# Side-chain changes in a nanobody against the MIB/HERC2 domain of mouse MIB1

Target, the MIB/HERC2 domain of the E3 ubiquitin-protein ligase MIB1: NNRVMVEGVGARVVRGPDWKWGKQDGGEGHVGTVRSFESPEEVVVVWDNGTAANYRCSGAYDLRILDSA

Starting nanobody (VHH, 124 residues): QVQLVESGGGLVQPGGSLRLSCAASGFTFSKYFMNWVRQPPGKGLEWVSAIGSKRGGTYYADSVEGRFTIIRDNDKKMVYLQMTSLKTEDTAVYYCARVGDHDSRDHGGLLEPEGQGTQVTVSS

Structure prediction before any mutation:
């Protein structure tokens, strides 16, 4: 599901089904925030206790939206 | 072997300026997001800024936006952090960090510094 493109900047995310980037996020279950779109297919995420990098949000799904209660 | 060497820190008064440098080697520099993170005394790592690999977009933590500028030089394999209007809360050891994009196999992102860092102390 490509809800990251729909939710946009500020969306809270976790690693998604196509994740293959090791522990760039800090490990499974760690949360980051979408900071910007670099292109229609890529977003920049800042991880809560980590660094920022780009991730795929179209064609492959490195991220998924963190479900809120 | 990957190396990231930070330099340029020092002691400055509030309102002062510094320029930090990060010299990179051992990896295809142009394919990595480069980040600055900092560790204030007695605290954990805090993200400061990042610069993208393809488009060169720049991103800043809210606490430093407008005061810090991140710059990269792919030919020299350098990342810089130009800091102005420094505040006491900017006191920290500053580290650069690399995170690979889709085109690299990257195992970073555990927030462990690869270099020794450079100390910035802002004190009157």
């Amino acid at each position: 599901n490509n809800r990251v493109m729909v939710e946009g900047v500020g969306a809270r995310v976790v690693r998604g089904p196509d994740w293959k980037w090791g522990k760039q996020d800090g490990g499974e279950g760690h949360v980051g925030t979408v900071r910007s779109f670099e292109s229609p297919e890529e977003v920049v995420v800042v991880w809560d206790n980590g660094t920022a990098a780009n991730y795929r949000c179209s064609g492959a799904y490195d991220l998924r939206i963190l479900d809120s209660a | 072997q990957v190396q990231l060497v930070e330099s340029g820190g020092g002691l400055v008064q509030p309102g002062g300026s510094l320029r930090l440098s990060c010299a990179a080697s051992g990896f295809t520099f142009s394919k990595y997001f480069m980040n600055w993170v900092r560790q204030p005394p007695g605290k954990g790592l805090e993200w400061v800024s990042a610069i993208g690999s393809k488009r060169g977009g720049t991103y800043y933590a809210d606490s430093v936006e407008g005061r810090f500028t991140i710059i990269r030089d792919n030919d020299k394999k350098m990342v810089y952090l130009q800091m102005t209007s420094l505040k006491t809360e900017d006191t920290a050891v500053y580290y650069c960090a690399r995170v690979g994009d889709h085109d690299s196999r990257d195992h970073g992102g555990l927030l462990e510094p690869e270099g020794q860092g450079t100390q910035v102390t802002v004190s009157s």

The site centred on target strands carrying V44, V46 and T51 to N54, bordered by charged R35, E38, E42 and R56 and by a loop containing K20, W21 and Q24. Binder F33, N35, W47 and Y59 covered the strands, while CDR3 reached the loop. Residues are numbered sequentially along each chain, not by an antibody scheme. All structures and effects on binding were computed, so they are plausible estimates rather than measurements.

## F33L/D101G

F33L/D101G was a loser for predicted binding, by a wide margin. Binder F33 had rested against target V44, A53 and N54, while D101 only grazed target W21 and N54. The altered binder could not be placed reliably. Loss of the aromatic ring may have mattered, but this design did not separate the two changes.

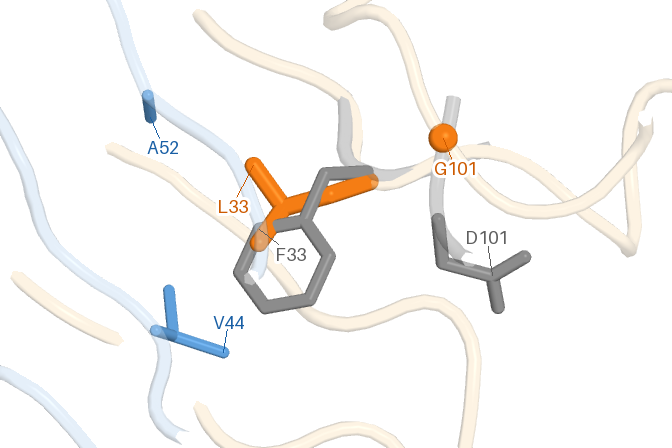
F33L/D101G near target V44 and A52, with the old binder laid onto the new pose (old side chains gray, new ones orange, target residues blue). Throughout, dashed lines are the polar contacts of just the one model drawn; a bond that most other predictions lack is treated as absent in the text.

## D101G/H102P/R105G

Predicted binding of D101G/H102P/R105G was slightly stronger than that of the start. Binder P102 kept the histidine's contacts with target W21, E42 and R56, but gave up the N54 contact and the hydrogen bond to E42. G101 brushed target W21, and position 105 made no lasting contact before or after. Proline and glycine may have favored a suitable CDR3 shape, though no single change could be credited. All three were carried forward.

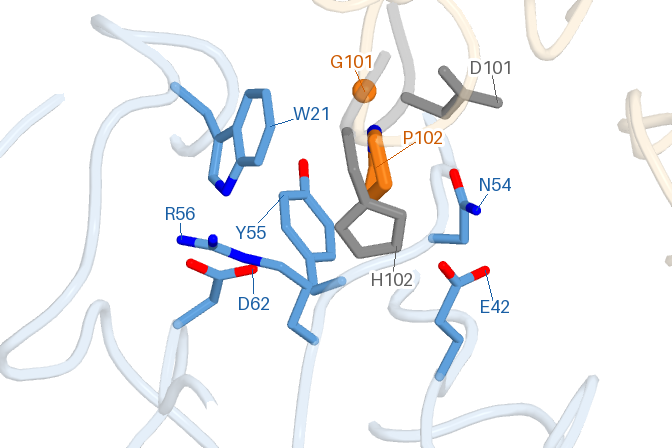
H102P and D101G beside target W21, E42, N54, Y55, R56 and D62.

## H107Y

With H107Y, modelled binding weakened. Binder H107 had lain against target K20 and W21 and hydrogen-bonded to the K20 backbone. Tyrosine touched the same pair, bonded to K20 and added a backbone hydrogen bond with target G22. Elsewhere, binder F33 lost target A52 and binder P102 lost target E42, suggesting that accommodating the larger ring disturbed the wider interface.

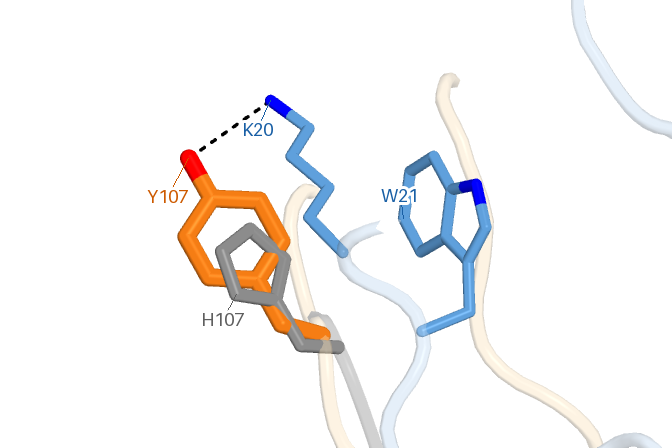
H107Y beside target K20 and W21.

## F33L

Once F33L was introduced alone, the nanobody was predicted to bind more weakly than the best design so far. Leucine still met target A52, A53 and N54, but no longer reached E38 or V44. Binder R55 also lost its hydrogen bond to the target E38 backbone. Hydrophobicity alone was apparently insufficient: the broad phenyl ring spanned a patch that leucine covered only partly.

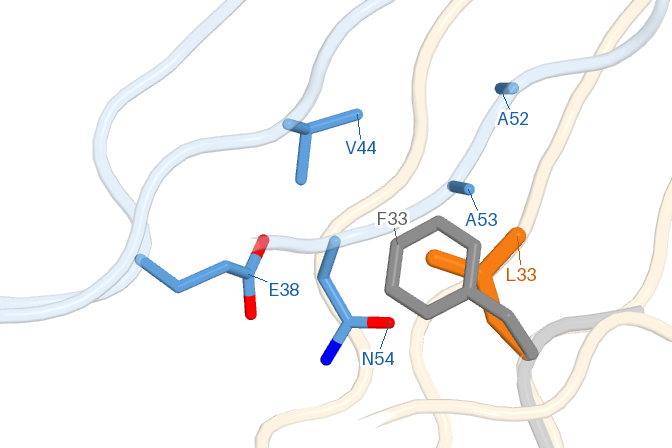
F33L among target E38, V44, A52, A53 and N54.

## Y59H/G101W/G108Y

Y59H/G101W/G108Y lost heavily in predicted binding and yielded no dependable complex. Binder Y59 had contacted target S36 and V44 and hydrogen-bonded to E38. G101 had skimmed target W21, and the G108 backbone had bonded to target Q24. Two large rings in place of glycines could have crowded CDR3, although shortening residue 59 was also a possible cause.

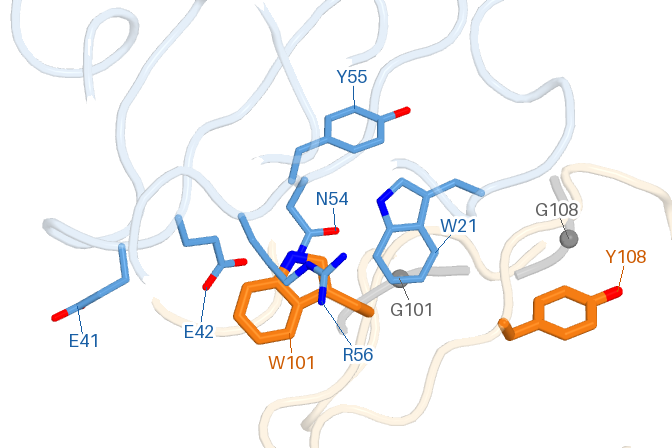
G101W and G108Y with target W21, E41, E42, N54, Y55 and R56.

## H107G

Computed binding of H107G was stronger than that of the best design so far. Glycine surrendered the hydrogen bond to the target K20 backbone and made only glancing contact with K20, W21 and G22, so the contacts did not explain the gain. Together with H107Y, the result suggested that CDR3 settled better with less bulk or more backbone freedom here. The change was kept.

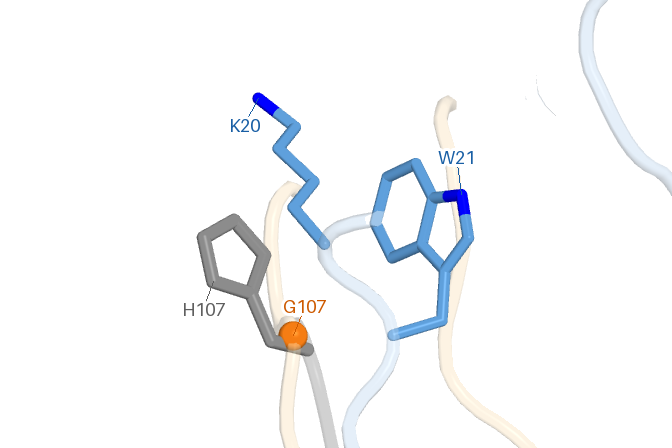
H107G beside target K20 and W21.

## F33I/D103G/G107P

With F33I/D103G/G107P, predicted binding weakened sharply, and the binder's position became uncertain. D103G removed a negative charge near target E42, which might have been expected to help. However, isoleucine replaced the ring that covered target V44 and its neighbors, and proline restricted the binder backbone beside target K20 to G22. Either could have outweighed any electrostatic relief.

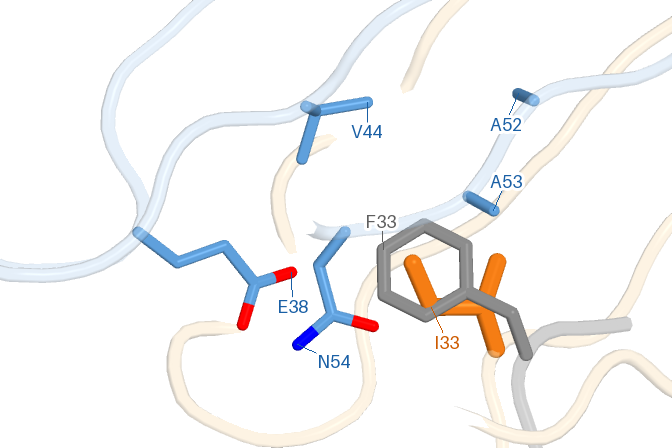
F33I with target E38, V44, A52, A53 and N54.

## L110G/L111A

Once L110G/L111A was introduced, the nanobody became a tighter binder in the prediction. Both leucines had made only marginal contacts, L110 with target Q24 and T51, and L111 with target K23, Q24, G26 and N49. A111 now sat against target G50, and the binder G107 backbone gained a hydrogen bond to target Q24. Smaller residues probably let CDR3 fit more closely. The pair was carried forward.

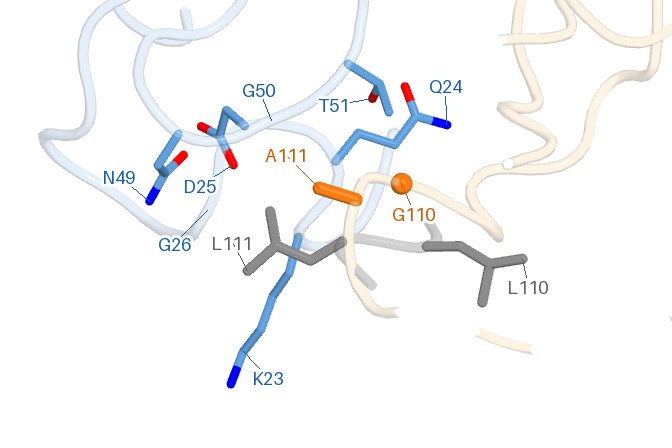
L111A and L110G near target K23 to G26 and N49 to T51.

## G107N/G110T/A111Q

G107N/G110T/A111Q lost to the best design so far in predicted binding, despite forming new hydrogen bonds. Binder N107 bonded to the target K20 backbone and leaned on W21. Q111 bonded to the backbones of target Q24 and G50, while T110 scarcely met target T51. The backbone bond from position 107 to Q24 disappeared, as did contact between binder P102 and target N54. The added polar groups may not have repaid the cost of shedding water and rearranging the loop.

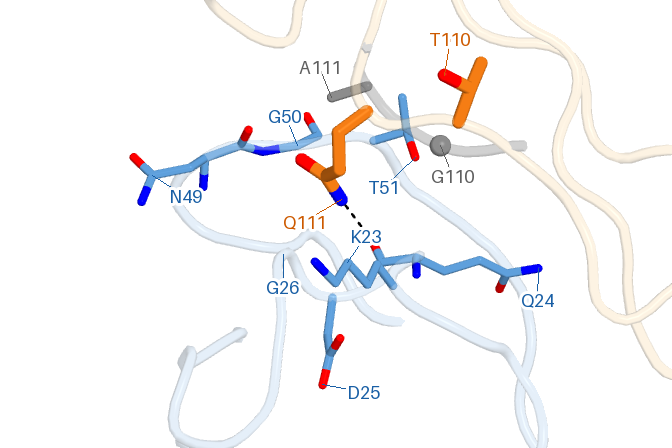
A111Q and G110T near target K23 to G26 and N49 to T51.

## F33K/G110P/A111G

Modelled binding of F33K/G110P/A111G was far weaker than that of the best design so far, with no trustworthy binding geometry. Lysine put a charge where binder F33 had covered the nonpolar target residues V44, A52 and A53. Proline also constrained CDR3, and A111G removed the methyl group beside target G50. Their individual effects remained unresolved.

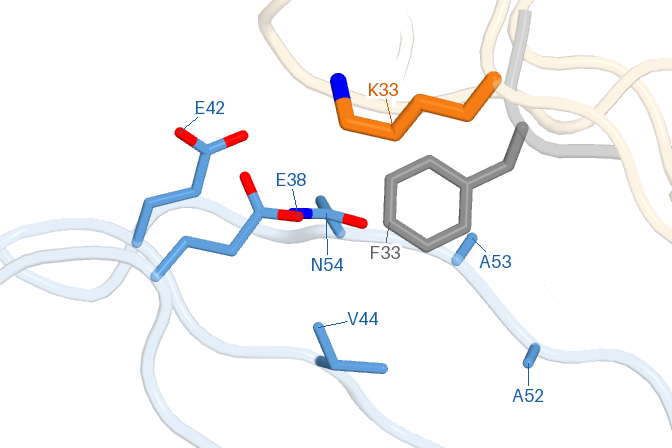
F33K with target E38, E42, V44, A52, A53 and N54.

## F33I/G101D

With F33I/G101D, expected binding fell steeply, and the complex could not be modelled with confidence. Aspartate at binder position 101, near target W21, had been compatible with a defined interface in the start. Suspicion therefore fell more on isoleucine, whose branched shape is a poor substitute for a flat ring, although it was never tested alone.

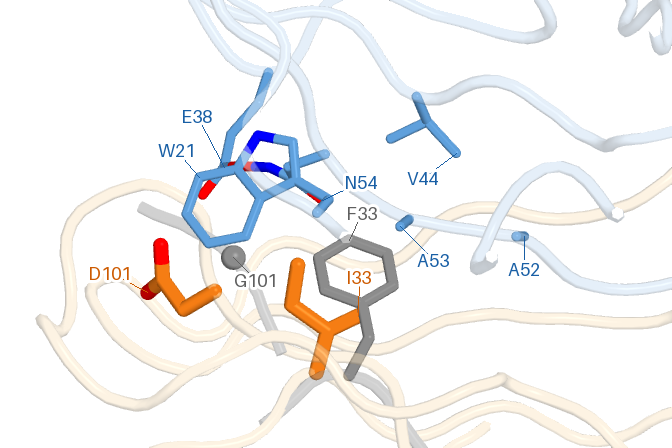
F33I/G101D with target W21, E38, V44, A52, A53 and N54.

## F33E/N35D/V99R

Introducing F33E/N35D/V99R gave a far weaker predicted binder with no settled placement. Binder F33, N35 and V99 had together covered target T51 to A53, with N35 hydrogen-bonding to the A52 backbone. Burying three charges there would probably be costly, and aspartate lacks the hydrogen-bond donor of asparagine.

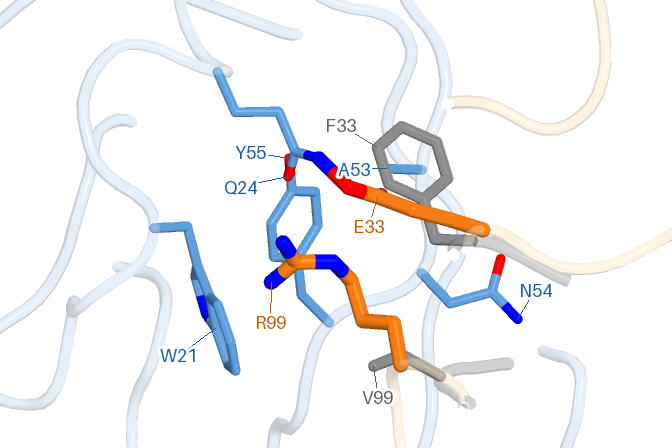
V99R and F33E with target W21, Q24, A53, N54 and Y55, the old binder laid onto the new pose.

## F33M/N35M/G101Y

F33M/N35M/G101Y was a heavy loser for computed binding, and its contacts could not be assigned reliably. The methionines removed both the binder ring over target V44 and the amide bonded to target A52, while tyrosine added bulk near target W21 and Q24. No charge was introduced, so altered shape and lost hydrogen bonding were plausible causes.

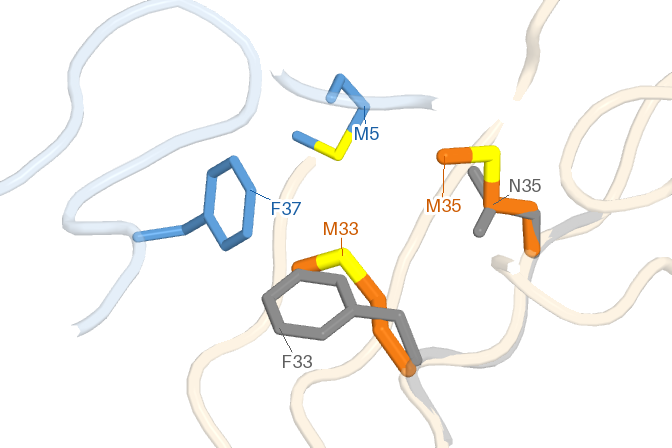
F33M and N35M with target M5 and F37, the old binder laid onto the new pose.

## G105M/G110L

Predicted binding of G105M/G110L was weaker than that of the best design so far. Binder M105 only brushed target K20 and W21, and L110 did the same at target T51. Binder V37 gained contact with target G50 as A111 lost it, and binder R55 lost its bond to the target E38 backbone. The extra bulk seemed to shift the interface while adding little packing of its own.

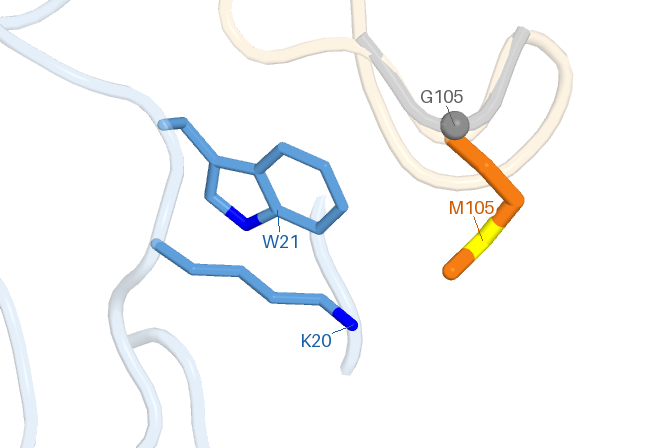
G105M beside target K20 and W21.

## G101M

With G101M alone, modelled binding weakened greatly. Glycine had lightly touched target W21 and Q24, and methionine made similarly slight contact with W21 and N54. Farther away, binder F33 and R55 both lost target E38, which binder Y59 now touched. A long side chain here may have changed how the nanobody sat on the strands.

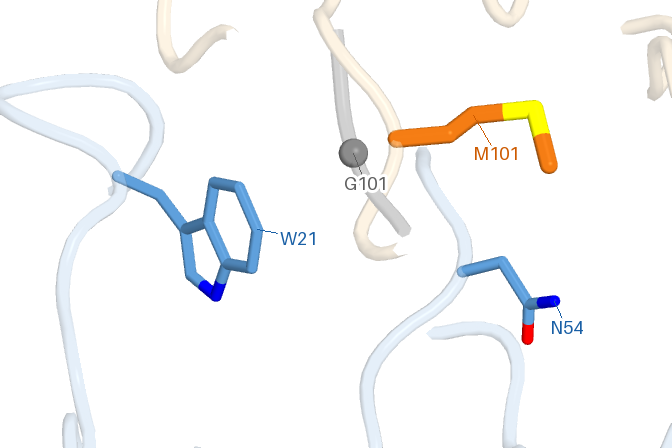
G101M beside target W21 and N54.

## The best design and what the target favors

The best design carried D101G/H102P/R105G/H107G/L110G/L111A. Its interface was modelled confidently, and its predicted binding was far better than that of the start.

Final sequence: QVQLVESGGGLVQPGGSLRLSCAASGFTFSKYFMNWVRQPPGKGLEWVSAIGSKRGGTYYADSVEGRFTIIRDNDKKMVYLQMTSLKTEDTAVYYCARVGGPDSGDGGGGAEPEGQGTQVTVSS

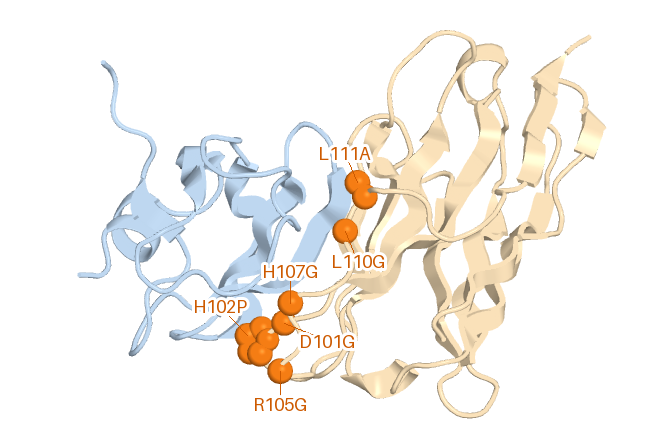
The whole final complex, with the target pale blue, the binder pale orange and side chains that differ from the start as orange spheres.

The predictions favored an uncharged core over target V44, V46 and T51 to N54, formed by binder F33, W47 and V99, with the N35 amide bonding to the target A52 backbone. Phenylalanine at 33 had the most direct support, since even leucine fell short. Around this core, binder K54 and D62 formed salt bridges with target E42 and R35, respectively, R55 bonded to target E38, and Y59 covered target S36 and V44. None of these outer residues was tested individually.

In CDR3, the predictions favored compact residues: proline at 102 against target W21 and R56, alanine at 111 against target G50, and glycines at 101, 105, 107 and 110, although most of these arrived in groups. Target Q24 was held by the binder backbone at 100, 107 and 108. The changes to avoid, by these predictions, were losing the ring at 33, placing charges in the core and adding bulk to CDR3, especially at 101 and 107, even where a larger side chain offered another hydrogen bond.